# Side-chain replacements in a nanobody against peptidyl-tRNA hydrolase

A glutamine on a surface helix of peptidyl-tRNA hydrolase from Bacillaceae distinguishes this binding site: the starting nanobody surrounds it with both aromatic rings and hydrogen-bond partners. All structures and effects on binding described here are inferred by computation, and none has been measured.

Target sequence: MDNEVIQYFVVNSDLKMEPGKVAAQVAHAATISTINMVSANNCQFPDYFDYFVEWYQAGMSKIVLKGTETELYKLKENGFYSIRDRSFSHLPDGALTVVSLPPMPRLIGQRFIGEFSLY

Starting nanobody: EVQLLESGGGEVQPGGSLRLSCAASGFTISSYYMSWYRQAPGKQREWVSVIRLSGGTRYAESVKGRFTISRDNAKNTLYLQMSSLRAEDTAVYYCAKFEVVGGIPSDYWGQGTLVTVKP

The two are predicted to dock like this:
Amino acid sequence: MDNEVIQYFVVNSDLKMEPGKVAAQVAHAATISTINMVSANNCQFPDYFDYFVEWYQAGMSKIVLKGTETELYKLKENGFYSIRDRSFSHLPDGALTVVSLPPMPRLIGQRFIGEFSLY
Amino acid sequence: EVQLLESGGGEVQPGGSLRLSCAASGFTISSYYMSWYRQAPGKQREWVSVIRLSGGTRYAESVKGRFTISRDNAKNTLYLQMSSLRAEDTAVYYCAKFEVVGGIPSDYWGQGTLVTVKP
């Protein structure tokens, strides 16, 4: 439904993560984003808090998508939440594994994630 | 302490109307996101509607255009005006107060009021 509120996650498919690792990384992203959303004074996306409440009450629907590393970095330019993991990179902060969006209606989400495939 | 007391349920024919009330005590209703949920026999509880601190409202797709959530701040009371009722609207209706306690989002529920729409 176009008005349904969903939290979207995009997983870095270039890392070839095993399914259990993907599950853990998405769970981490969901945890970090939720902690931020309920931090009323420090929430990164305060304009989305109304959607967060609706999403929470409606069952916290989530959709996990996949993209290339380049696509994730482009998505991250919007300031969305991100998870890094040092086990995939020599970089000090590690490789970008997941970008997660605040909960939002499907119609709004399509503007950011409409070109990504289901994981 | 915090109490939510729903009333106004009853039997109604298809196409009919009912107004549910939720009298709140122990807190100021306009300081919280207030919601209606419903639970049909043998089914999971489902979200119906929310009214935000600003007074903005959102609805589940199944009730949009037929139900109206509102509040009377002077009476500290939440309402659900239901019209064009259908058999599938038969459920126990609950009002709920959304809260974050120690960084954990949760809902505090009332006892519920039964709405029966005759087939």
């Amino acid at each position: 439904m176009d008005n349904e509120v969903i939290q979207y996650f995009v997983v870095n498919s270039d890392l070839k993560m095993e399914p259990g690792k993907v599950a853990a990384q998405v769970a981490h992203a969901a945890t970090i984003s939720t902690i931020n959303m309920v931090s009323a004074n420090n929430c990164q996306f305060p304009d989305y808090f109304d959607y967060f409440v609706e999403w929470y009450q409606a069952g916290m629907s989530k959709i996990v998508l996949k993209g290339t590393e380049t696509e994730l970095y482009k998505l991250k330019e919007n300031g969305f939440y991100s998870i890094r993991d040092r086990s995939f990179s020599h970089l000090p902060d590690g490789a970008l594994t997941v970008v997660s969006l605040p909960p939002m209606p499907r119609l709004i989400g399509q503007r950011f994630i409409g070109e990504f495939s289901l994981y | 302490e915090v109490q939510l007391l729903e009333s106004g349920g009853g039997e109604v024919q298809p196409g009919g109307s009912l107004r549910l009330s939720c009298a709140a005590s122990g807190f100021t209703i306009s300081s919280y996101y207030m919601s209606w949920y419903r639970q049909a026999p043998g089914k999971q509880r489902e979200w119906v509607s929310v009214i935000r601190l600003s007074g903005g409202t959102r609805y589940a797709e199944s009730v949009k255009g037929r139900f109206t959530i509102s509040r009377d701040n002077a009476k500290n009371t939440l309402y659900l005006q239901m019209s064009s009722l259908r058999a599938e609207d038969t459920a126990v209706y609950y009002c709920a107060k959304f809260e974050v306690v120690g960084g954990i989002p949760s809902d505090y529920w009332g006892q519920g009021t039964l709405v029966t729409v005759k087939p």

Numbering is sequential along each chain and follows no antibody scheme. The target's glutamine, Gln57, hydrogen-bonds with binder Ser35 and Asp107 and rests against framework residues Tyr37 and Trp47. On the same helix, target Asp50 and Glu54 form salt bridges with binder Arg52 and Arg58, respectively. Target Phe49, Val53 and Tyr56, with nearby Val38, offer a largely nonpolar surface to CDR1 and CDR3. Each variant is built from and compared with the reference, the best design up to that point.

## D107S

Replacing CDR3 Asp107 with serine is predicted to destabilize the complex severely. The aspartate hydrogen-bonds to target Gln57, whereas the variant has no reliable placement on the target. Serine is shorter and uncharged, so it probably cannot engage the glutamine amide as a carboxylate does.

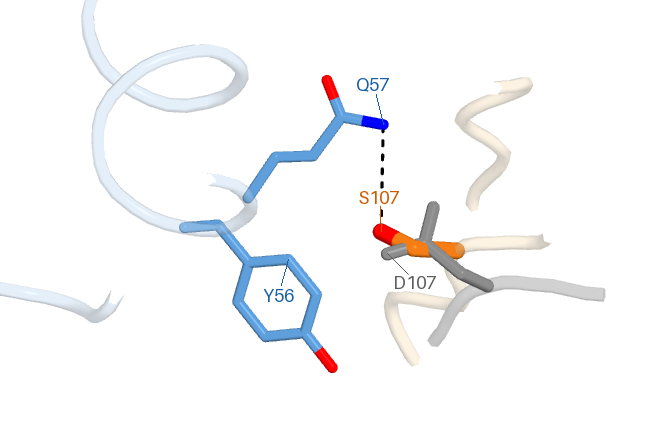
D107S beside target Tyr56 and Gln57, with the old side chain in gray, the new one in orange and target residues in blue. Only one of the repeated predictions is pictured each time, with dashes for its possible hydrogen bonds; the discussion ignores those that don't recur across predictions.

## Y33F/S35T/F98Y/S106T

With Y33F/S35T in CDR1 and F98Y/S106T in CDR3, computed binding goes down sharply. Binder Tyr33 hydrogen-bonds to target Asp50, Ser35 bonds to Gln57, Phe98 covers Phe49, Val53 and Tyr56, and Ser106 only grazes Tyr56. The variant adopts no clear binding geometry. Losing the hydroxyl at position 33 or burying one at 98 could be costly, but no replacement is isolated.

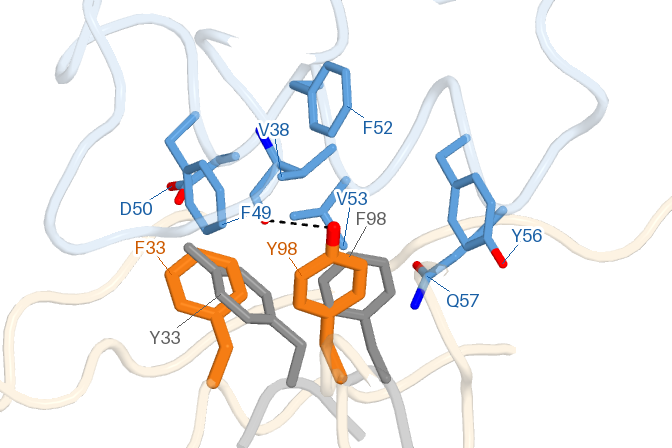
F98Y and Y33F among target Val38, Phe49, Asp50, Phe52, Val53, Tyr56 and Gln57.

## Y33A/S35M/F98D/S106Y

The set Y33A/S35M/F98D/S106Y, at the same positions, is expected to hurt greatly. It removes the binder rings covering target Phe49 and Val53, puts a charge by that nonpolar surface, and takes away the serine hydroxyl serving Gln57. No dependable arrangement emerges, and any of these changes, or the added bulk at 106, may contribute.

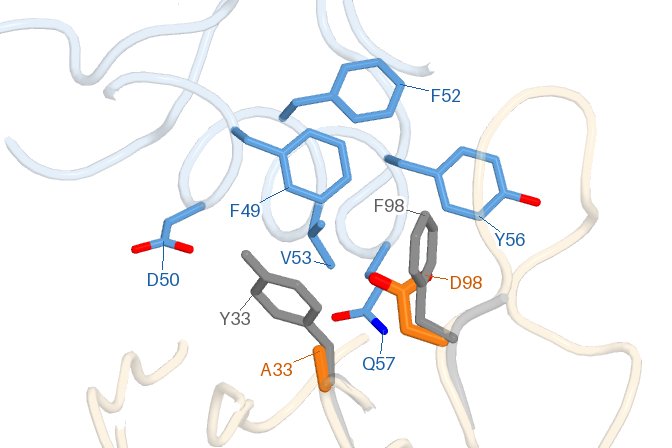
F98D and Y33A, laid onto the reference pose, near target Phe49, Asp50, Val53 and Tyr56.

## P105S

The modelled interaction gets much weaker when CDR3 Pro105 becomes serine. The proline nestles against target Val38 and Tyr56, and its backbone hydrogen-bonds to Tyr56. Serine could in principle keep that bond, yet the variant cannot be placed with confidence, which suggests that the ring's nonpolar surface or its restraint of the loop matters.

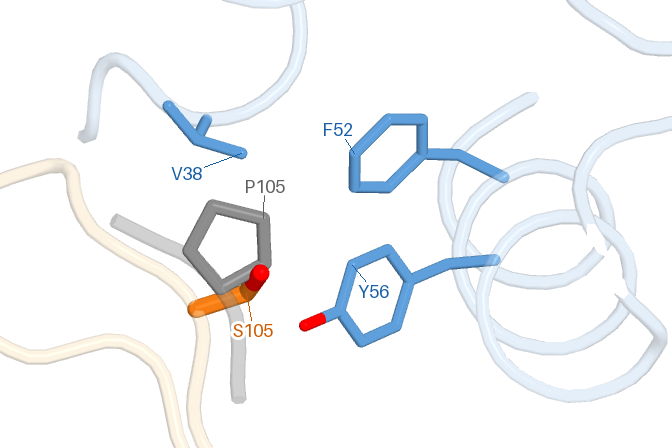
P105S with target Val38, Phe52 and Tyr56.

## V100L

Leucine in place of CDR3 Val100 is predicted to stabilize the complex. Both side chains touch target Val38, but binder Pro105 now also meets target Phe52. The longer hydrophobic side chain may seat the loop more snugly on this nonpolar patch. V100L is carried forward into the reference.

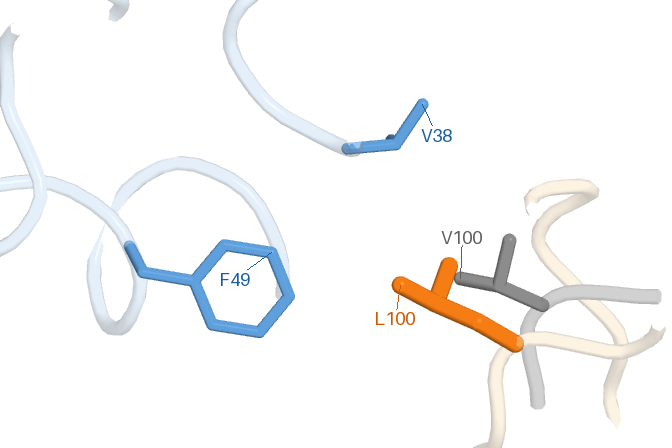
V100L with target Val38 and Phe49.

## S35Q/R52N/L100Y/P105F

Computed binding falls steeply with S35Q/R52N/L100Y/P105F, which spans all the CDRs. In the reference, binder Arg52 pairs with target Asp50 and Glu54, Ser35 bonds to Gln57, and Leu100 and Pro105 lie against Val38. The variant finds no settled position. Lost charge and crowding by larger side chains are both plausible causes.

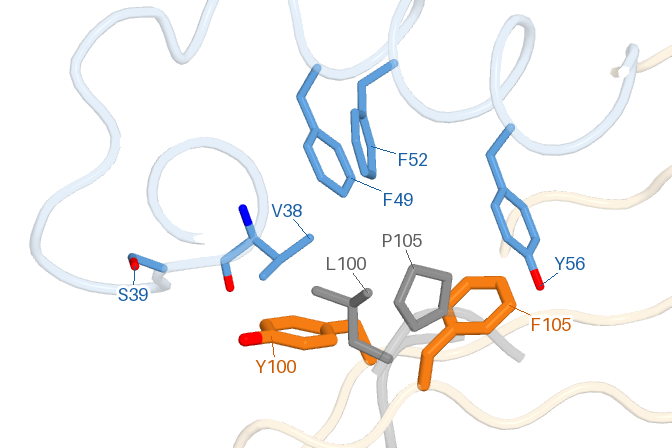
L100Y and P105F, laid onto the reference pose, near target Val38, Ser39, Phe49, Phe52 and Tyr56.

## D107N

Changing binder Asp107 to asparagine is expected to hurt badly. Asparagine is about the same size and can form hydrogen bonds, yet the bond to target Gln57 gives way to an uncertain complex. Together with D107S, this suggests that the position needs the charged carboxylate itself.

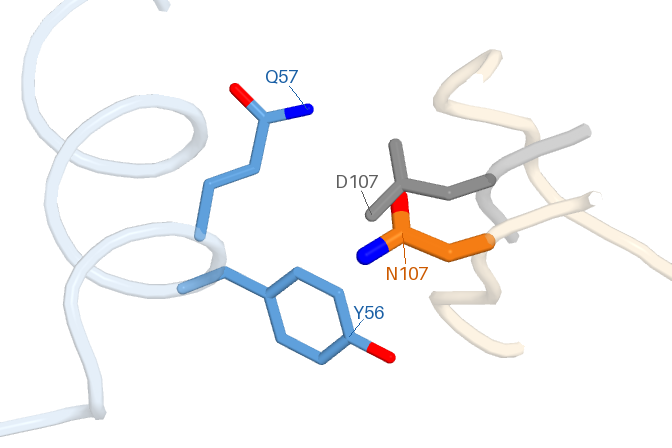
D107N with target Tyr56 and Gln57.

## R58F

Phenylalanine at CDR2 position 58 makes the modelled interaction far weaker. Arg58 forms a salt bridge with target Glu54 and a hydrogen bond to the backbone of target Asn3, neither of which a phenyl ring can supply. The nanobody adopts a different pose, with Phe58 against target Leu107, Gln110 and Arg111.

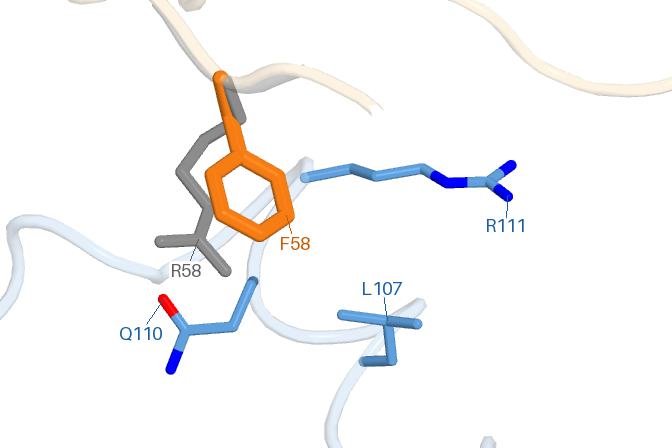
R58F, with the old binder laid onto the new pose, beside target Leu107, Gln110 and Arg111.

## R58Q

Glutamine at the same position is predicted to destabilize the complex greatly. It can donate hydrogen bonds but cannot replace the salt bridge to target Glu54, and the nanobody's placement becomes unreliable. Both replacements of Arg58 point to a need for a long, positively charged side chain.

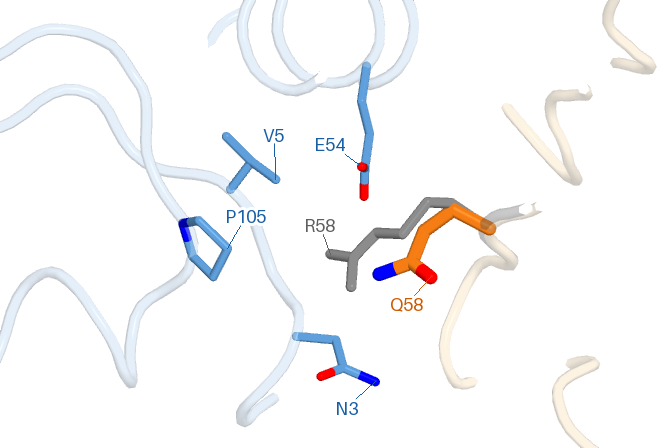
R58Q with target Asn3, Val5, Glu54 and Pro105.

## R52L

Computed binding goes up when CDR2 Arg52 becomes leucine. Leucine still leans on target Asp50 but gives up the salt bridges to Asp50 and Glu54, and binder Arg58 loses its bond to the target's Asn3 backbone. These contacts do not explain the gain. R52L joins V100L in the reference.

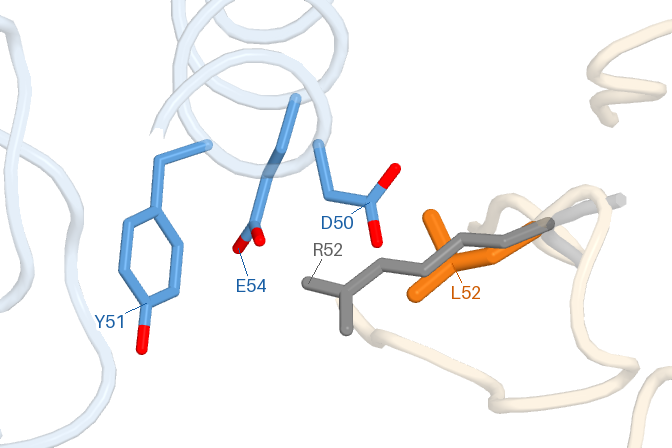
R52L with target Asp50, Tyr51 and Glu54.

## Y33W

Exchanging CDR1 Tyr33 for tryptophan is expected to hurt substantially. The tyrosine lies across target Phe49, Asp50 and Val53 while hydrogen-bonding to Asp50, and no convincing complex forms with tryptophan. The indole may be too broad for this space, or its donor may point the wrong way.

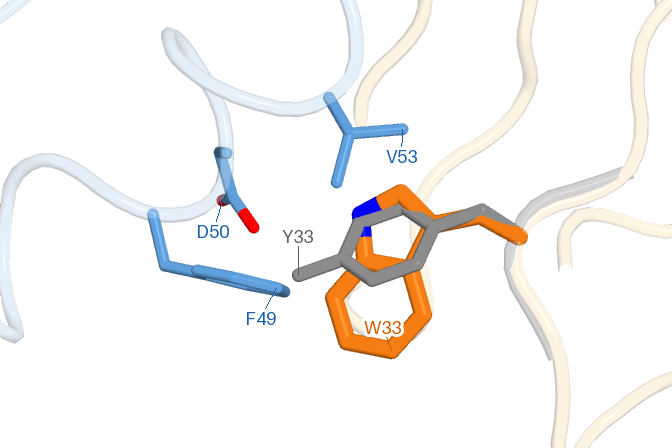
Y33W, laid onto the reference pose, with target Phe49, Asp50 and Val53.

## L100S

With serine replacing binder Leu100, the modelled interaction gets much weaker. Leucine provides nonpolar contact with target Val38, and the variant lacks a well-defined binding mode. A small polar side chain presumably leaves uncovered a surface that either valine or leucine can shield.

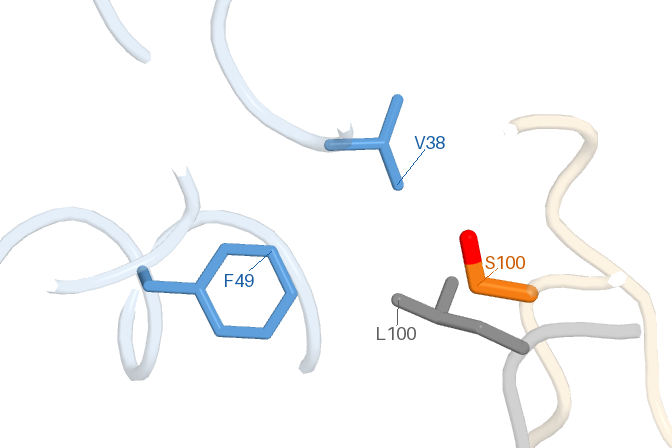
L100S with target Val38 and Phe49.

## S31E/L52R/L53P/G103R

The combination S31E/L52R/L53P/G103R is predicted to stabilize the complex. In CDR3, Gly103 only brushes target Val38, whereas Arg103 lies along Val38 and Ser39 and hydrogen-bonds to the Val38 backbone. The restored Arg52 regains its salt bridges to target Asp50 and Glu54. Elsewhere, binder Arg58 recovers its bond to the Asn3 backbone, and Leu100 reaches target Phe49.

Binder positions 31 in CDR1 and 53 in CDR2 make no lasting target contact before or after, though they might influence loop shape. Arg103 is a plausible contributor, but the gain belongs to the set as a whole, which is carried forward.

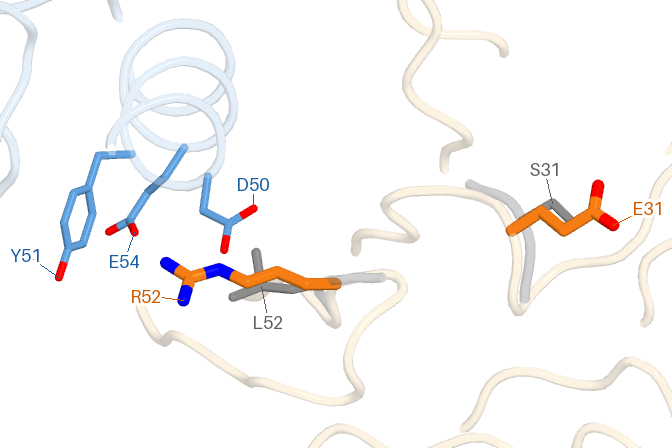
L52R and S31E with target Asp50, Tyr51 and Glu54.

## L100S in the Arg103 background

Applied to the new reference, L100S sends computed binding sharply down. Leu100 now rests on target Phe49 rather than Val38, and serine again leaves the nanobody without a dependable position. The contacts of binder Arg103 apparently cannot make up for the missing hydrophobic side chain.

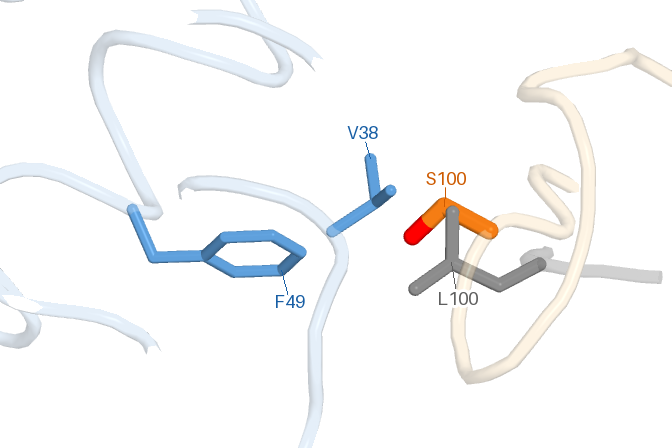
L100S beside target Val38 and Phe49.

## Y33L/R58N/F98N/L100I

Together, Y33L/R58N/F98N/L100I are expected to hurt severely. They remove the binder hydroxyl that bonds to target Asp50, the charge that pairs with Glu54 and the ring over Val53 and Tyr56, and they reshape the side chain on Phe49. The resulting complex is poorly defined. The earlier Arg58 variants make R58N a suspect, although the effects cannot be separated.

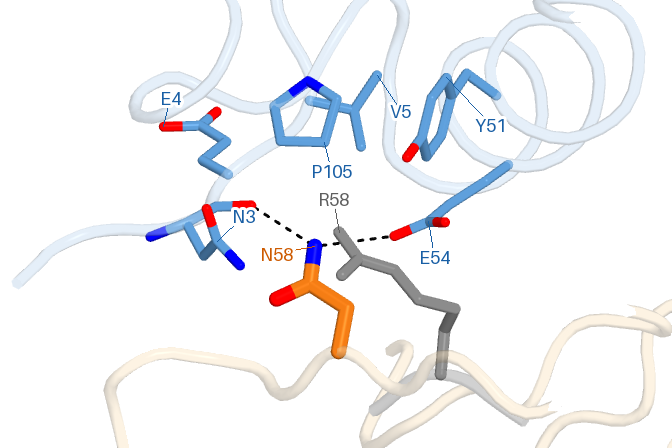
R58N with target Asn3, Glu4, Val5, Tyr51, Glu54 and Pro105.

## S35R/Y59F/L100R/R103G

The modelled interaction becomes far weaker with S35R/Y59F/L100R/R103G. Bulky, charged arginines replace the small serine at target Gln57 and the leucine on target Phe49, while glycine removes the side chain along Val38 and Ser39. Binder Tyr59, in CDR2, has no persistent target contact. No trustworthy placement results, perhaps through crowding or buried charge.

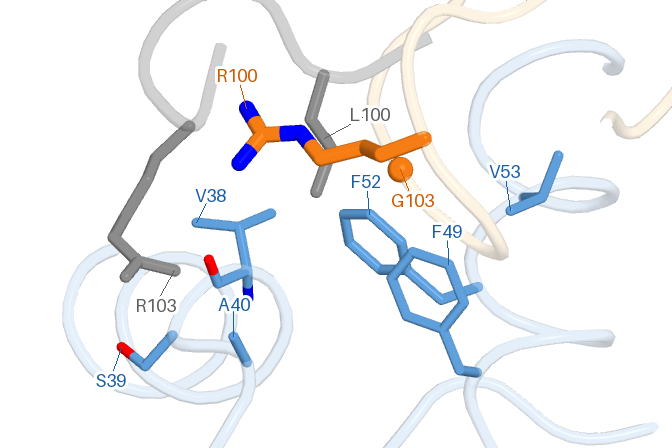
L100R and R103G, laid onto the reference pose, near target Val38, Ser39, Phe49 and Phe52.

## Y33V

Valine in place of binder Tyr33 is predicted to destabilize the complex markedly. The nanobody shifts, and Val33 touches target Gln57 instead of Phe49, Asp50 and Val53. Binder Ser35 and Tyr37 lose Gln57, and Trp47 loses Glu54. New contacts from binder Trp47, Phe98 and Arg103 to target Gly59, Gln57 and the Met37 backbone, respectively, do not compensate. The tyrosine therefore seems to help hold the interface in register.

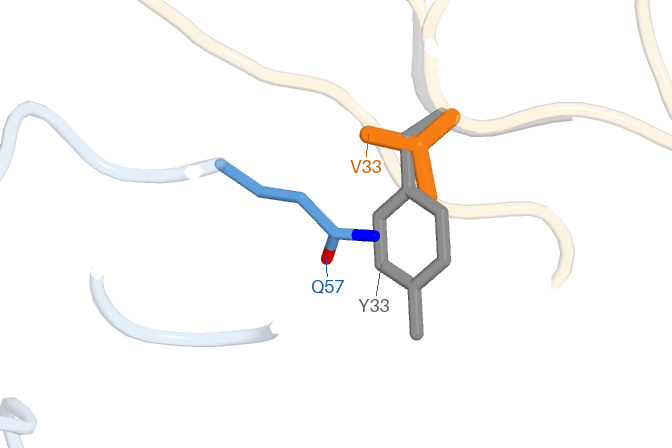
Y33V, with the old binder laid onto the new pose, beside target Gln57.

## Y33E

Computed binding drops steeply when binder Tyr33 becomes glutamate. A carboxylate would face target Asp50 and cover Phe49 and Val53 poorly, and the variant has no clear docking geometry. Repulsion may contribute, but since tryptophan and valine also fare poorly, the likelier common cause is the loss of tyrosine's particular pairing of ring and hydroxyl.

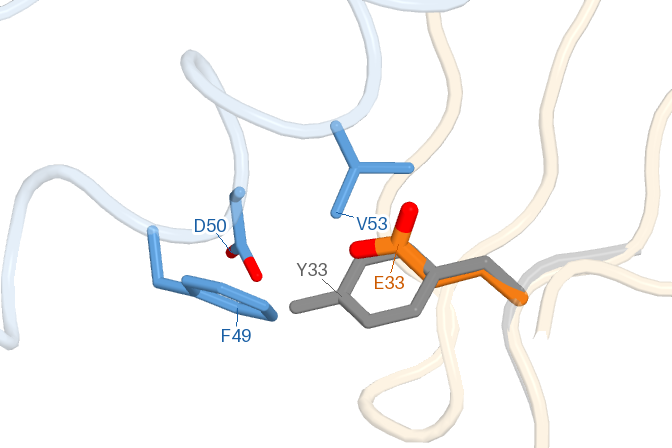
Y33E, laid onto the reference pose, with target Phe49, Asp50 and Val53.

## S31E/L53P/V100L/G103R and the preferences of the site

The best design overall carries S31E/L53P/V100L/G103R, with position 52 back at its original arginine. Its computed binding is far better than that of the starting nanobody, although the interface is predicted with only moderate confidence.

Final nanobody: EVQLLESGGGEVQPGGSLRLSCAASGFTISEYYMSWYRQAPGKQREWVSVIRPSGGTRYAESVKGRFTISRDNAKNTLYLQMSSLRAEDTAVYYCAKFELVGRIPSDYWGQGTLVTVKP

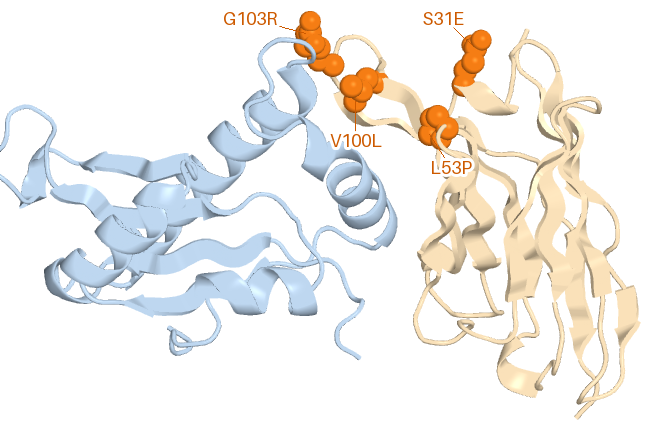
The whole final complex, with the target in pale blue, the binder in pale orange and side chains that differ from the start as orange spheres.

The predictions favor a binder that keeps specific polar partners along the target helix: tyrosine at 33 for Asp50 and its nonpolar neighbors, arginine at 58 for Glu54 and Asn3, and aspartate at 107 for Gln57. On the hydrophobic side, they favor leucine at 100 near target Val38 and Phe49, and proline at 105 against Val38, Phe52 and Tyr56.

Binder Ser35 by Gln57, Phe98 over Val53 and Tyr56, and Arg103 along Val38 and Ser39 also belong to the favored interface, though they are tested only in combinations, and framework Tyr37 and Trp47 are never varied. Position 52 is more tolerant, accepting leucine as well as arginine against target Asp50.

The changes to avoid, on these predictions, are removing the charge at binder position 58 or 107, placing a small polar residue at 100 or 105, and exchanging Tyr33 for a larger, smaller or acidic side chain. At this site, even a replacement as conservative as D107N is expected to be costly.